Editing a nanobody against an ACT domain protein

The target is an ACT domain-containing protein from the bacterial phylum Verrucomicrobiota, and the sequence shown may be just one domain of it. The site takes in one of its strands, a neighboring helix and the tail at its C-terminus.

Target sequence: MKLISIVTESRDGVTAEIAALLGENDINIESLDAEEANGTDVVTLSVDHYNRALQVLRDGGWNAVSEDAMLVRVRDEPGALARVAKRFLDAGVTVHSIRIVQRGGNWGVIAVSADPIEDARALVKDNLLTE

Starting binder, a nanobody of 120 residues: QVKLQQSGGGLVQPGGSLRLSCAASESIDSFDRMGWYRQAPGNQRELVATITFNGRTDYADSVKGRFTISRDNAKNTVYLQMNNLEPGDTAVYYCNLPERLGSPSDESYWGQGTQVTVSS

Backbone model:
Amino acid sequence: MKLISIVTESRDGVTAEIAALLGENDINIESLDAEEANGTDVVTLSVDHYNRALQVLRDGGWNAVSEDAMLVRVRDEPGALARVAKRFLDAGVTVHSIRIVQRGGNWGVIAVSADPIEDARALVKDNLLTE
Amino acid sequence: QVKLQQSGGGLVQPGGSLRLSCAASESIDSFDRMGWYRQAPGNQRELVATITFNGRTDYADSVKGRFTISRDNAKNTVYLQMNNLEPGDTAVYYCNLPERLGSPSDESYWGQGTQVTVSS
């Protein structure tokens, strides 16, 4: 069962809006869990049409993240993404994508797709938003 | 520059409790992790406990079940609650804010140290 994570600034009604959008597009939610971490809402869900749900959510303006990406908190300042990417490169981890999914205060949240994923998670374990 | 001011500590009998505090001069929300280390005379400094920005904790095996790290973001303070203290816990305790991910600097901030003495 593949999971989708939606990352957004914490506010009321997030799960209801997401559910409504997916329902309007004939996508069933099989499971849904929501948690807040550091002013960020992370909604984790599974659906009957995974790739369609990703597209529907993204077209609806949501930062939808596939199961293979990890959510990492970083300092929001010039050059930060390049330094994070270099940390992975220096450790022999291939980064497929880095995407900014939220900004807040002095920090941001990035979604990182990298391989081998367990090595990538170890490099940034203290900065993971979830798990 | 972040300054860390430690308080608490002192002399206690075995089985006693102490609570250490570490107040930061700016918001601790901007740090990914905070930690407590200790150093006994003649020994290397060792990690005692850490807490991440989202509340995940980790402890040295020697203190699990007896020590609890916590934080209060409103007071920019990190605490170490030490229960059932043993003579082996005698050391200078240091709080630490390590480098931040993506920062251009390797800066790590340390408190001034707090003596904890457990005497029989």

Residues are numbered sequentially along each chain, with no antibody numbering scheme. Every structure here is modeled, and every verdict on binding is a prediction drawn from those models, not a measurement.

At the start, the binder's CDR1 loop meets the target's R73, D126 and N127. CDR2 lies along the target's tail around L128 and L129, while CDR3 reaches R75 and the helix bearing R83 and R87. Each variant is made from the best design so far, the incumbent, and compared with it.

If T52I were the only difference from the starting design, would binding stay the same? Yes, it is predicted to stay about level. The binder's T52, in CDR2, only grazes the target's D126. Isoleucine rests against it more fully, and the binder's D32 picks up the target's W107. However, the binder's R56 lets go of the tail, and its L101 loses a backbone hydrogen bond to the target's R75. The gains and losses may cancel, and the incumbent stays.

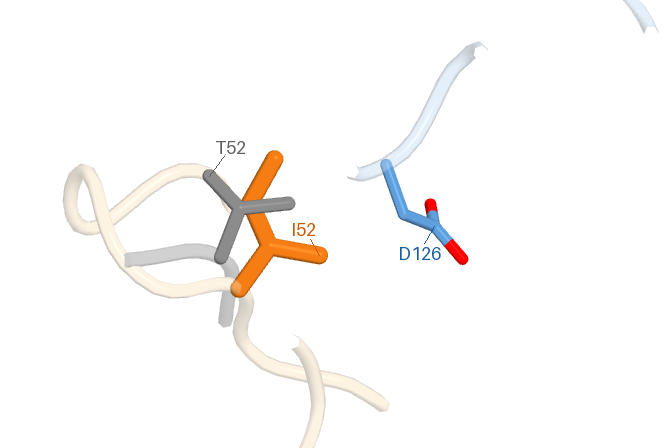
T52I beside the target's D126, with the old side chain in gray, the new one in orange and the target in blue. Dashes in these pictures mark polar contacts in a single prediction; some don't hold up in repeat predictions, and the text doesn't count them.

Does T52K bring stronger binding than the incumbent's? No, predicted binding roughly matches it. Lysine is long enough to hydrogen bond to the backbone of the target's L128 and lie against E131. The binder's R56 loses its own bond to L128, so one basic side chain seems simply to take over from another. The edit is set aside.

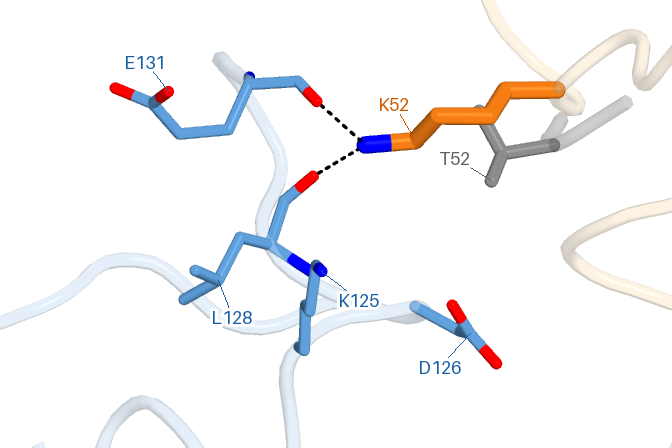
T52K with the target's K125, D126, L128 and E131.

How does L101I rate as a change to binding? Harmful, by the prediction. The binder's L101, in CDR3, nestles among the target's V74, V84, R87, V124 and N127, and its backbone pairs with that of R75. With isoleucine, the model finds no dependable placement for the binder. The two residues are equally large and similarly greasy, so this pocket probably cares about shape, and isoleucine branches closer to the backbone. Leucine stays.

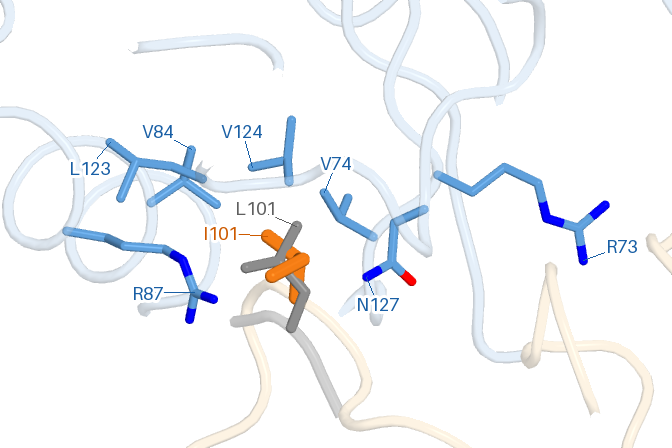
L101I among the target's V74, V84, R87, V124 and N127.

Where does F31L with S103I belong: stronger, weaker or unchanged? It is a weaker binder in the model. In CDR1, the binder's F31 hydrogen bonds to the target's R73 through its backbone, while S103 in CDR3 just brushes the target's E77 and R83. The variant has no convincing pose. Either side chain could help shape its loop, but the contacts do not say which edit hurts, and neither is kept.

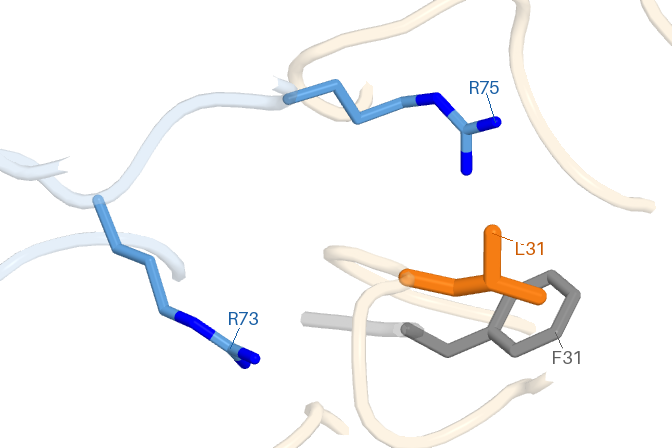
F31L near the target's R73 and R75.

With R33K as the only change, would binding hold steady? No, it is predicted to increase. The binder's R33, in CDR1, lies against the target's D126 and forms a salt bridge with it, and lysine does both as well. Elsewhere, the binder's D32 loses its salt bridge to the target's R73. These contacts do not explain the gain, but R33K joins the incumbent.

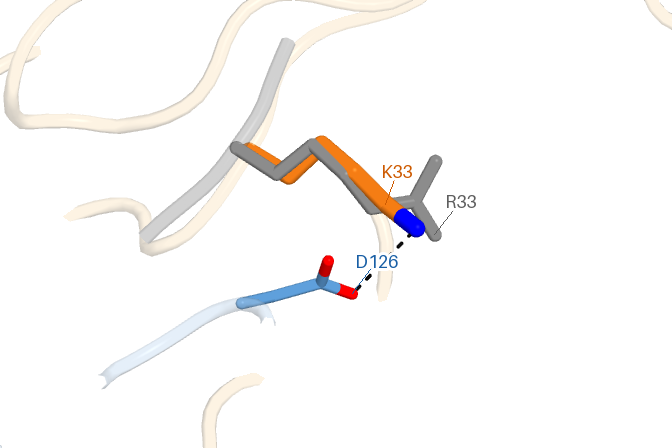
R33K beside the target's D126.

Do N54I and R56W together strengthen binding? No, predicted binding weakens sharply. Both sit in CDR2, where the binder's N54 hydrogen bonds to the backbone of the target's L128 and L129, and its R56 bonds to the backbone of K125 and L128 and touches E131. The variant cannot be placed with confidence. Losing both polar grips on the tail could be the cause, as could a poor fit of the branched isoleucine or bulky tryptophan. The pair is dropped.

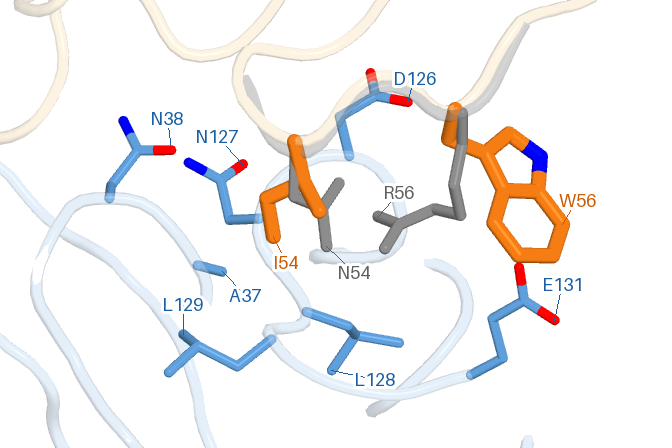
N54I and R56W, laid onto the earlier design's pose, with the target's N38, L128, L129 and E131.

How should we rate N54M? Highly beneficial, according to the model. The binder gives up the asparagine's hydrogen bonds to the tail, and methionine settles against the target's E35, E36, A37, T40, V42 and L129. A long, flexible, nonpolar side chain plausibly suits this patch, where it can cover small hydrophobic residues and the carbon stems of polar ones. The earlier isoleucine is shorter and stiffer, though it was never tried alone.

CDR1 adjusts too. The binder's D32 regains its salt bridge to the target's R73, and its K33 trades the salt bridge with D126 for a backbone hydrogen bond. N54M is carried forward.

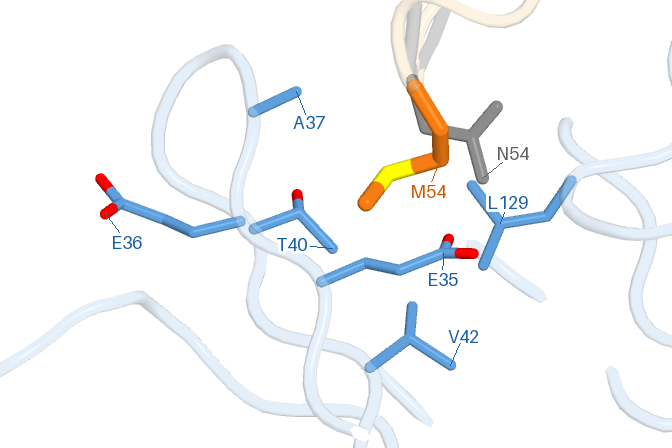
N54M, with the old binder laid onto the new pose, among the target's E35, E36, A37, T40, V42 and L129.

Is the R100Y variant stronger, weaker or unchanged? Essentially unchanged, the model says. The binder's R100, in CDR3, leans on the target's R75 despite their shared positive charge. Tyrosine keeps the contact without the repulsion, and the binder's E26 and S30 also reach R75, while its L101 slips off the target's R87. The like charges apparently cost little, and the incumbent keeps its arginine.

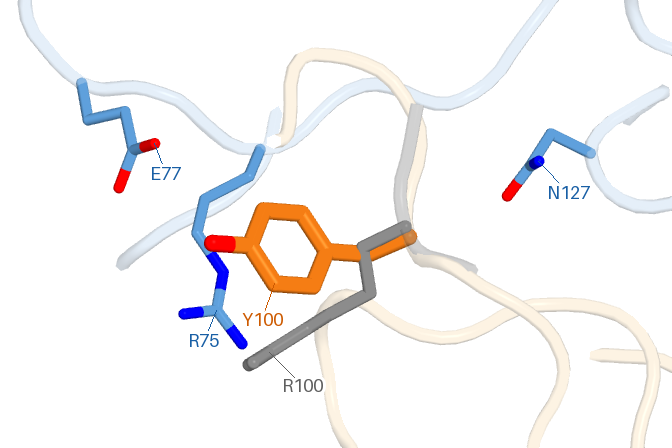
R100Y with the target's R75, E77 and N127.

If L101E and G102D were the only differences, would binding remain the same? No, it is expected to fall steeply. The binder's L101 now touches the target's V72 as well as V74, V84 and V124, and the backbone of its G102 hydrogen bonds to the target's R83. With the two acids, no reliable pose emerges. Arginines are nearby, but burying a charge among valines is usually costly, and replacing glycine may strain the loop. The two effects cannot be separated, and both edits are discarded.

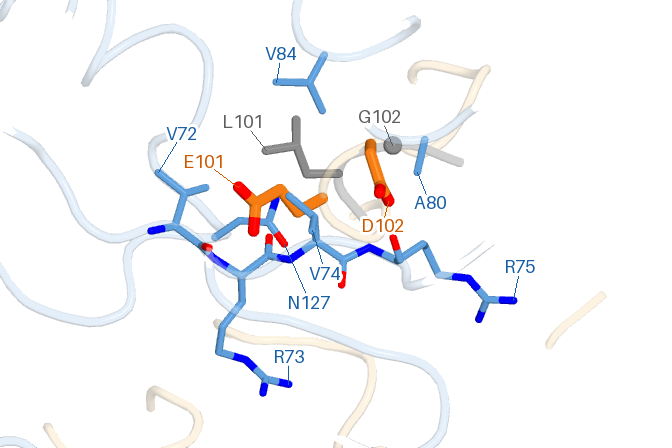
L101E and G102D, laid onto the earlier design's pose, with the target's V72, V74, R75, A80 and V84.

Does D29T make for tighter binding? No, it is predicted to be much weaker. The binder's D29, in CDR1, hydrogen bonds to the target's R73 through its backbone. Threonine keeps that bond and adds contact with the target's N38. Other contacts come and go, with the binder's M54 losing the target's E36 and T40. A looser methionine or the missing negative charge near R73 might matter, though the contacts hardly account for so large a drop. Aspartate stays.

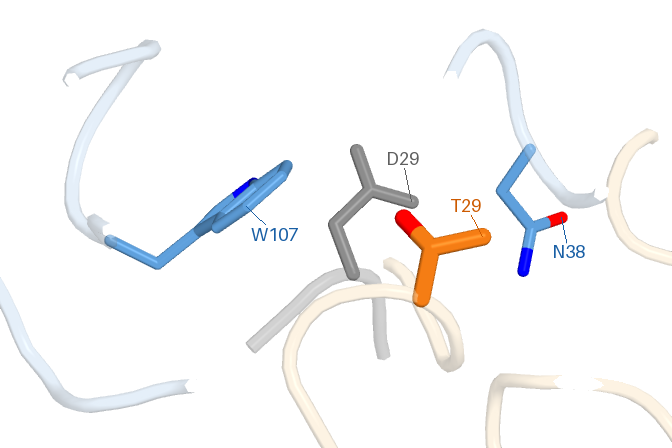
D29T near the target's N38 and W107.

What rating does F53L earn? Very harmful, as modeled. The binder's F53, in CDR2, rests against the target's N38, R73 and W107, and its backbone hydrogen bonds to N38. The leucine variant has no trustworthy pose. A flat aromatic ring can lie against arginine and tryptophan in a way leucine cannot, which may be why hydrophobicity alone falls short. The incumbent stands.

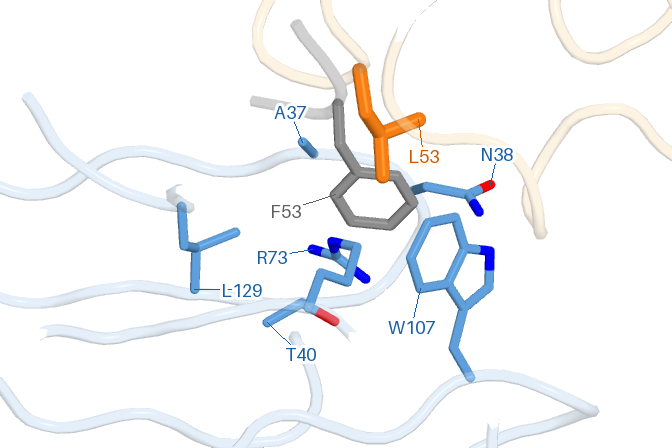
F53L with the target's N38, R73, W107 and L129.

Which bin takes D32E combined with F53L: stronger, weaker or no change? Weaker, by a wide predicted margin. In CDR1, the binder's E32 keeps the aspartate's salt bridge to the target's R73 and extends to L128 and L129. Its L53 touches only R73, abandoning N38 and W107, and the backbone hydrogen bonds from the binder's D29, F31 and K33 disappear. F53L already does badly alone, and the longer acid does not rescue it. Neither edit is kept.

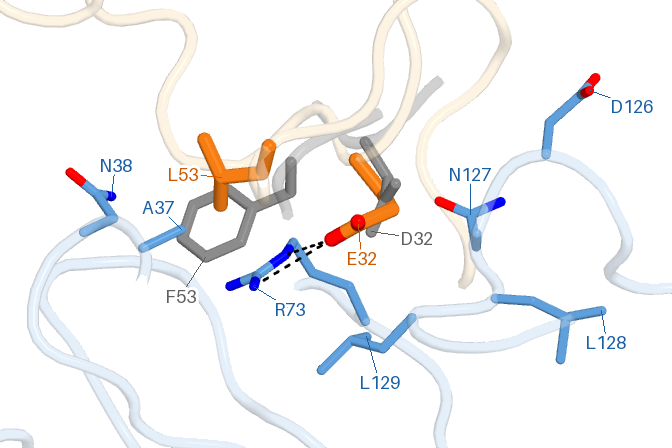
D32E and F53L with the target's N38, R73, N127, L128 and L129.

Would binding be the same with D32N alone? No, the model expects it to rise. Like aspartate, the binder's N32 sits against the target's R73 and N127, but it exchanges the salt bridge for hydrogen bonds to the backbone of D126 and L128. An amide can donate hydrogen bonds to backbone carbonyls, which a charged carboxylate cannot, and that likely suits the exposed tail. The binder's K33 also recovers its salt bridge to the target's D126. D32N enters the incumbent.

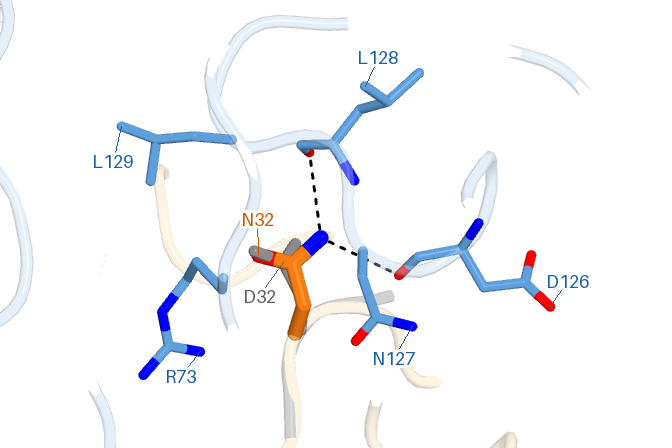
D32N with the target's R73, D126, N127 and L128.

Does N32E with R56V improve binding? No, computed binding drops a long way. Glutamate restores the salt bridge to the target's R73 but forfeits the asparagine's bonds to the tail backbone. The binder's R56 has by now formed a salt bridge with the target's E35 and a hydrogen bond to the backbone of T130, whereas the short valine makes no lasting contact. Both edits remove polar links to the tail, so either could be responsible. The incumbent is unchanged.

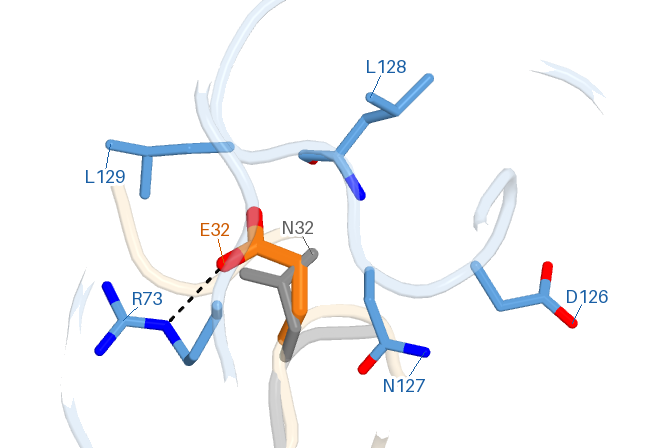
N32E with the target's R73, D126, N127, L128 and L129.

How do D29Y and N32T rate together? Harmful, the prediction suggests. The binder's Y29 keeps the backbone bond to the target's R73, lies against N38 and W107, and hydrogen bonds to the N38 backbone. Its T32 bonds to the target's R73 and N127, but no longer to the backbone of D126 and L128. Those lost bonds or the lost charge at position 29 may outweigh the new contacts. The pair is left behind.

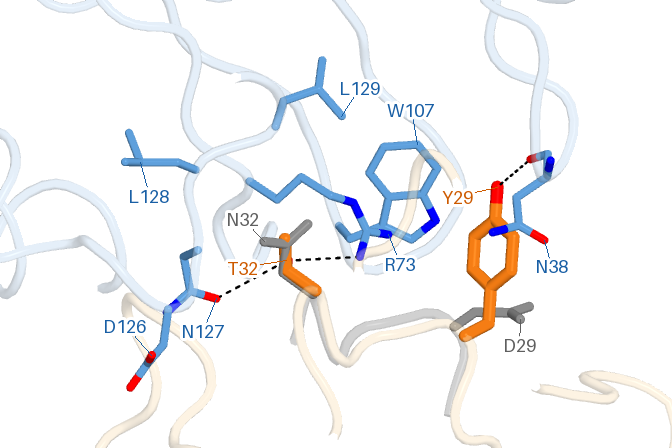
D29Y and N32T with the target's N38, R73, W107, D126, N127 and L128.

Does T52I with E99P sort as stronger, weaker or unchanged? Stronger, in the prediction. The binder's T52 has no consistent partner in the incumbent, while isoleucine lies against the target's T130 and E131. In CDR3, the binder's E99 has a salt bridge to the target's R87 and a backbone hydrogen bond to N127, whereas proline only skims N127. The binder's R56 also loses its salt bridge to the target's E35.

Better packing on the tail or a stiffer CDR3 might repay these losses. T52I alone made little difference on the starting design, but the surroundings have since changed, so neither edit can claim the credit. Both are carried forward.

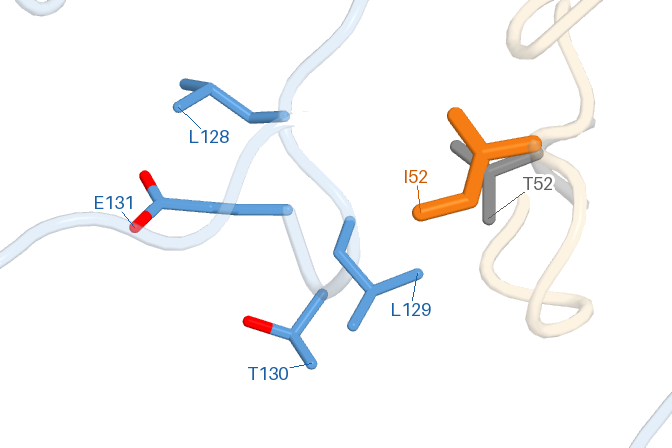
T52I with the target's L128, L129, T130 and E131.

If F53K were the only difference, would binding be preserved? No, a large decrease is predicted. Lysine keeps the binder's contacts with the target's N38 and R73, but loses W107 and puts a positive charge beside R73. New hydrogen bonds from the binder's D29, S30 and framework N73 do not appear to compensate. As with leucine, the missing ring is a likely cause, here compounded by repulsion. Phenylalanine stays.

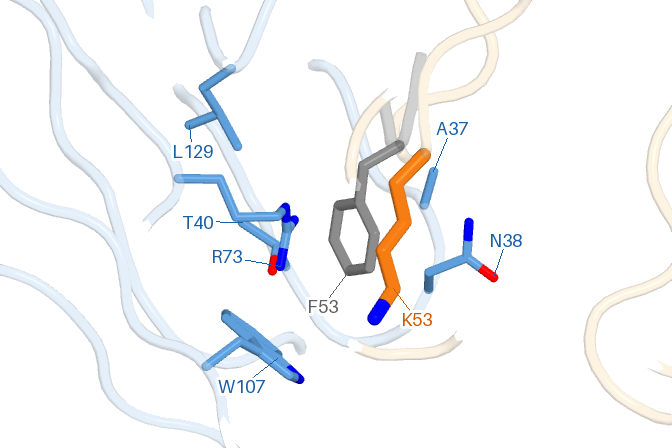
F53K with the target's N38, R73, W107 and L129.

The best design overall carries D32N, R33K, T52I, N54M and E99P. It is predicted to bind far better than the starting nanobody, and its interface is modeled with confidence.

Final sequence: QVKLQQSGGGLVQPGGSLRLSCAASESIDSFNKMGWYRQAPGNQRELVATIIFMGRTDYADSVKGRFTISRDNAKNTVYLQMNNLEPGDTAVYYCNLPPRLGSPSDESYWGQGTQVTVSS

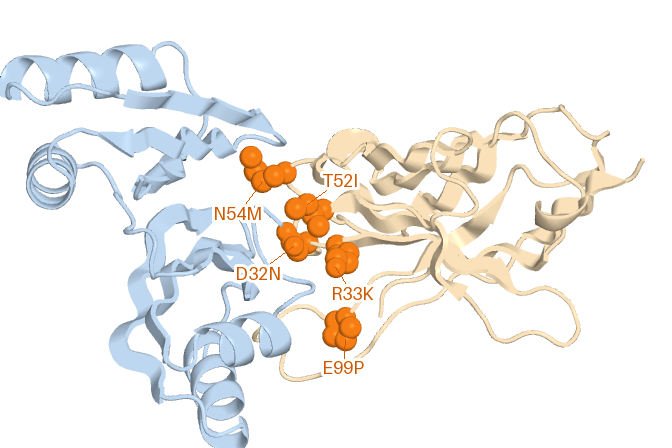
The whole final complex, with the target in pale blue, the binder in pale orange and the side chains that differ from the start as orange spheres.

For this target, the predictions favor a binder with well-shaped nonpolar side chains at a few key positions. They want an aromatic ring at 53 against the target's N38, R73 and W107, a flexible methionine at 54 on the patch around A37, V42 and L129, and leucine at 101 in the valine-lined pocket. Along the target's tail, they favor asparagine at binder position 32 to bond with the backbone and lysine at 33 beside D126. Isoleucine at 52 and proline at 99 are supported as a pair, and position 100 accepts arginine or tyrosine.

The predictions argue against leucine or lysine at binder position 53, isoleucine at 101 and threonine in place of D29. On evidence from paired edits only, they also discourage acids at 101 and 102, glutamate at 32, replacing R56, and changing F31 and S103 together. Extra salt bridges are no guarantee of better predicted binding here, where fit and hydrogen bonds to the target's backbone seem to count for more.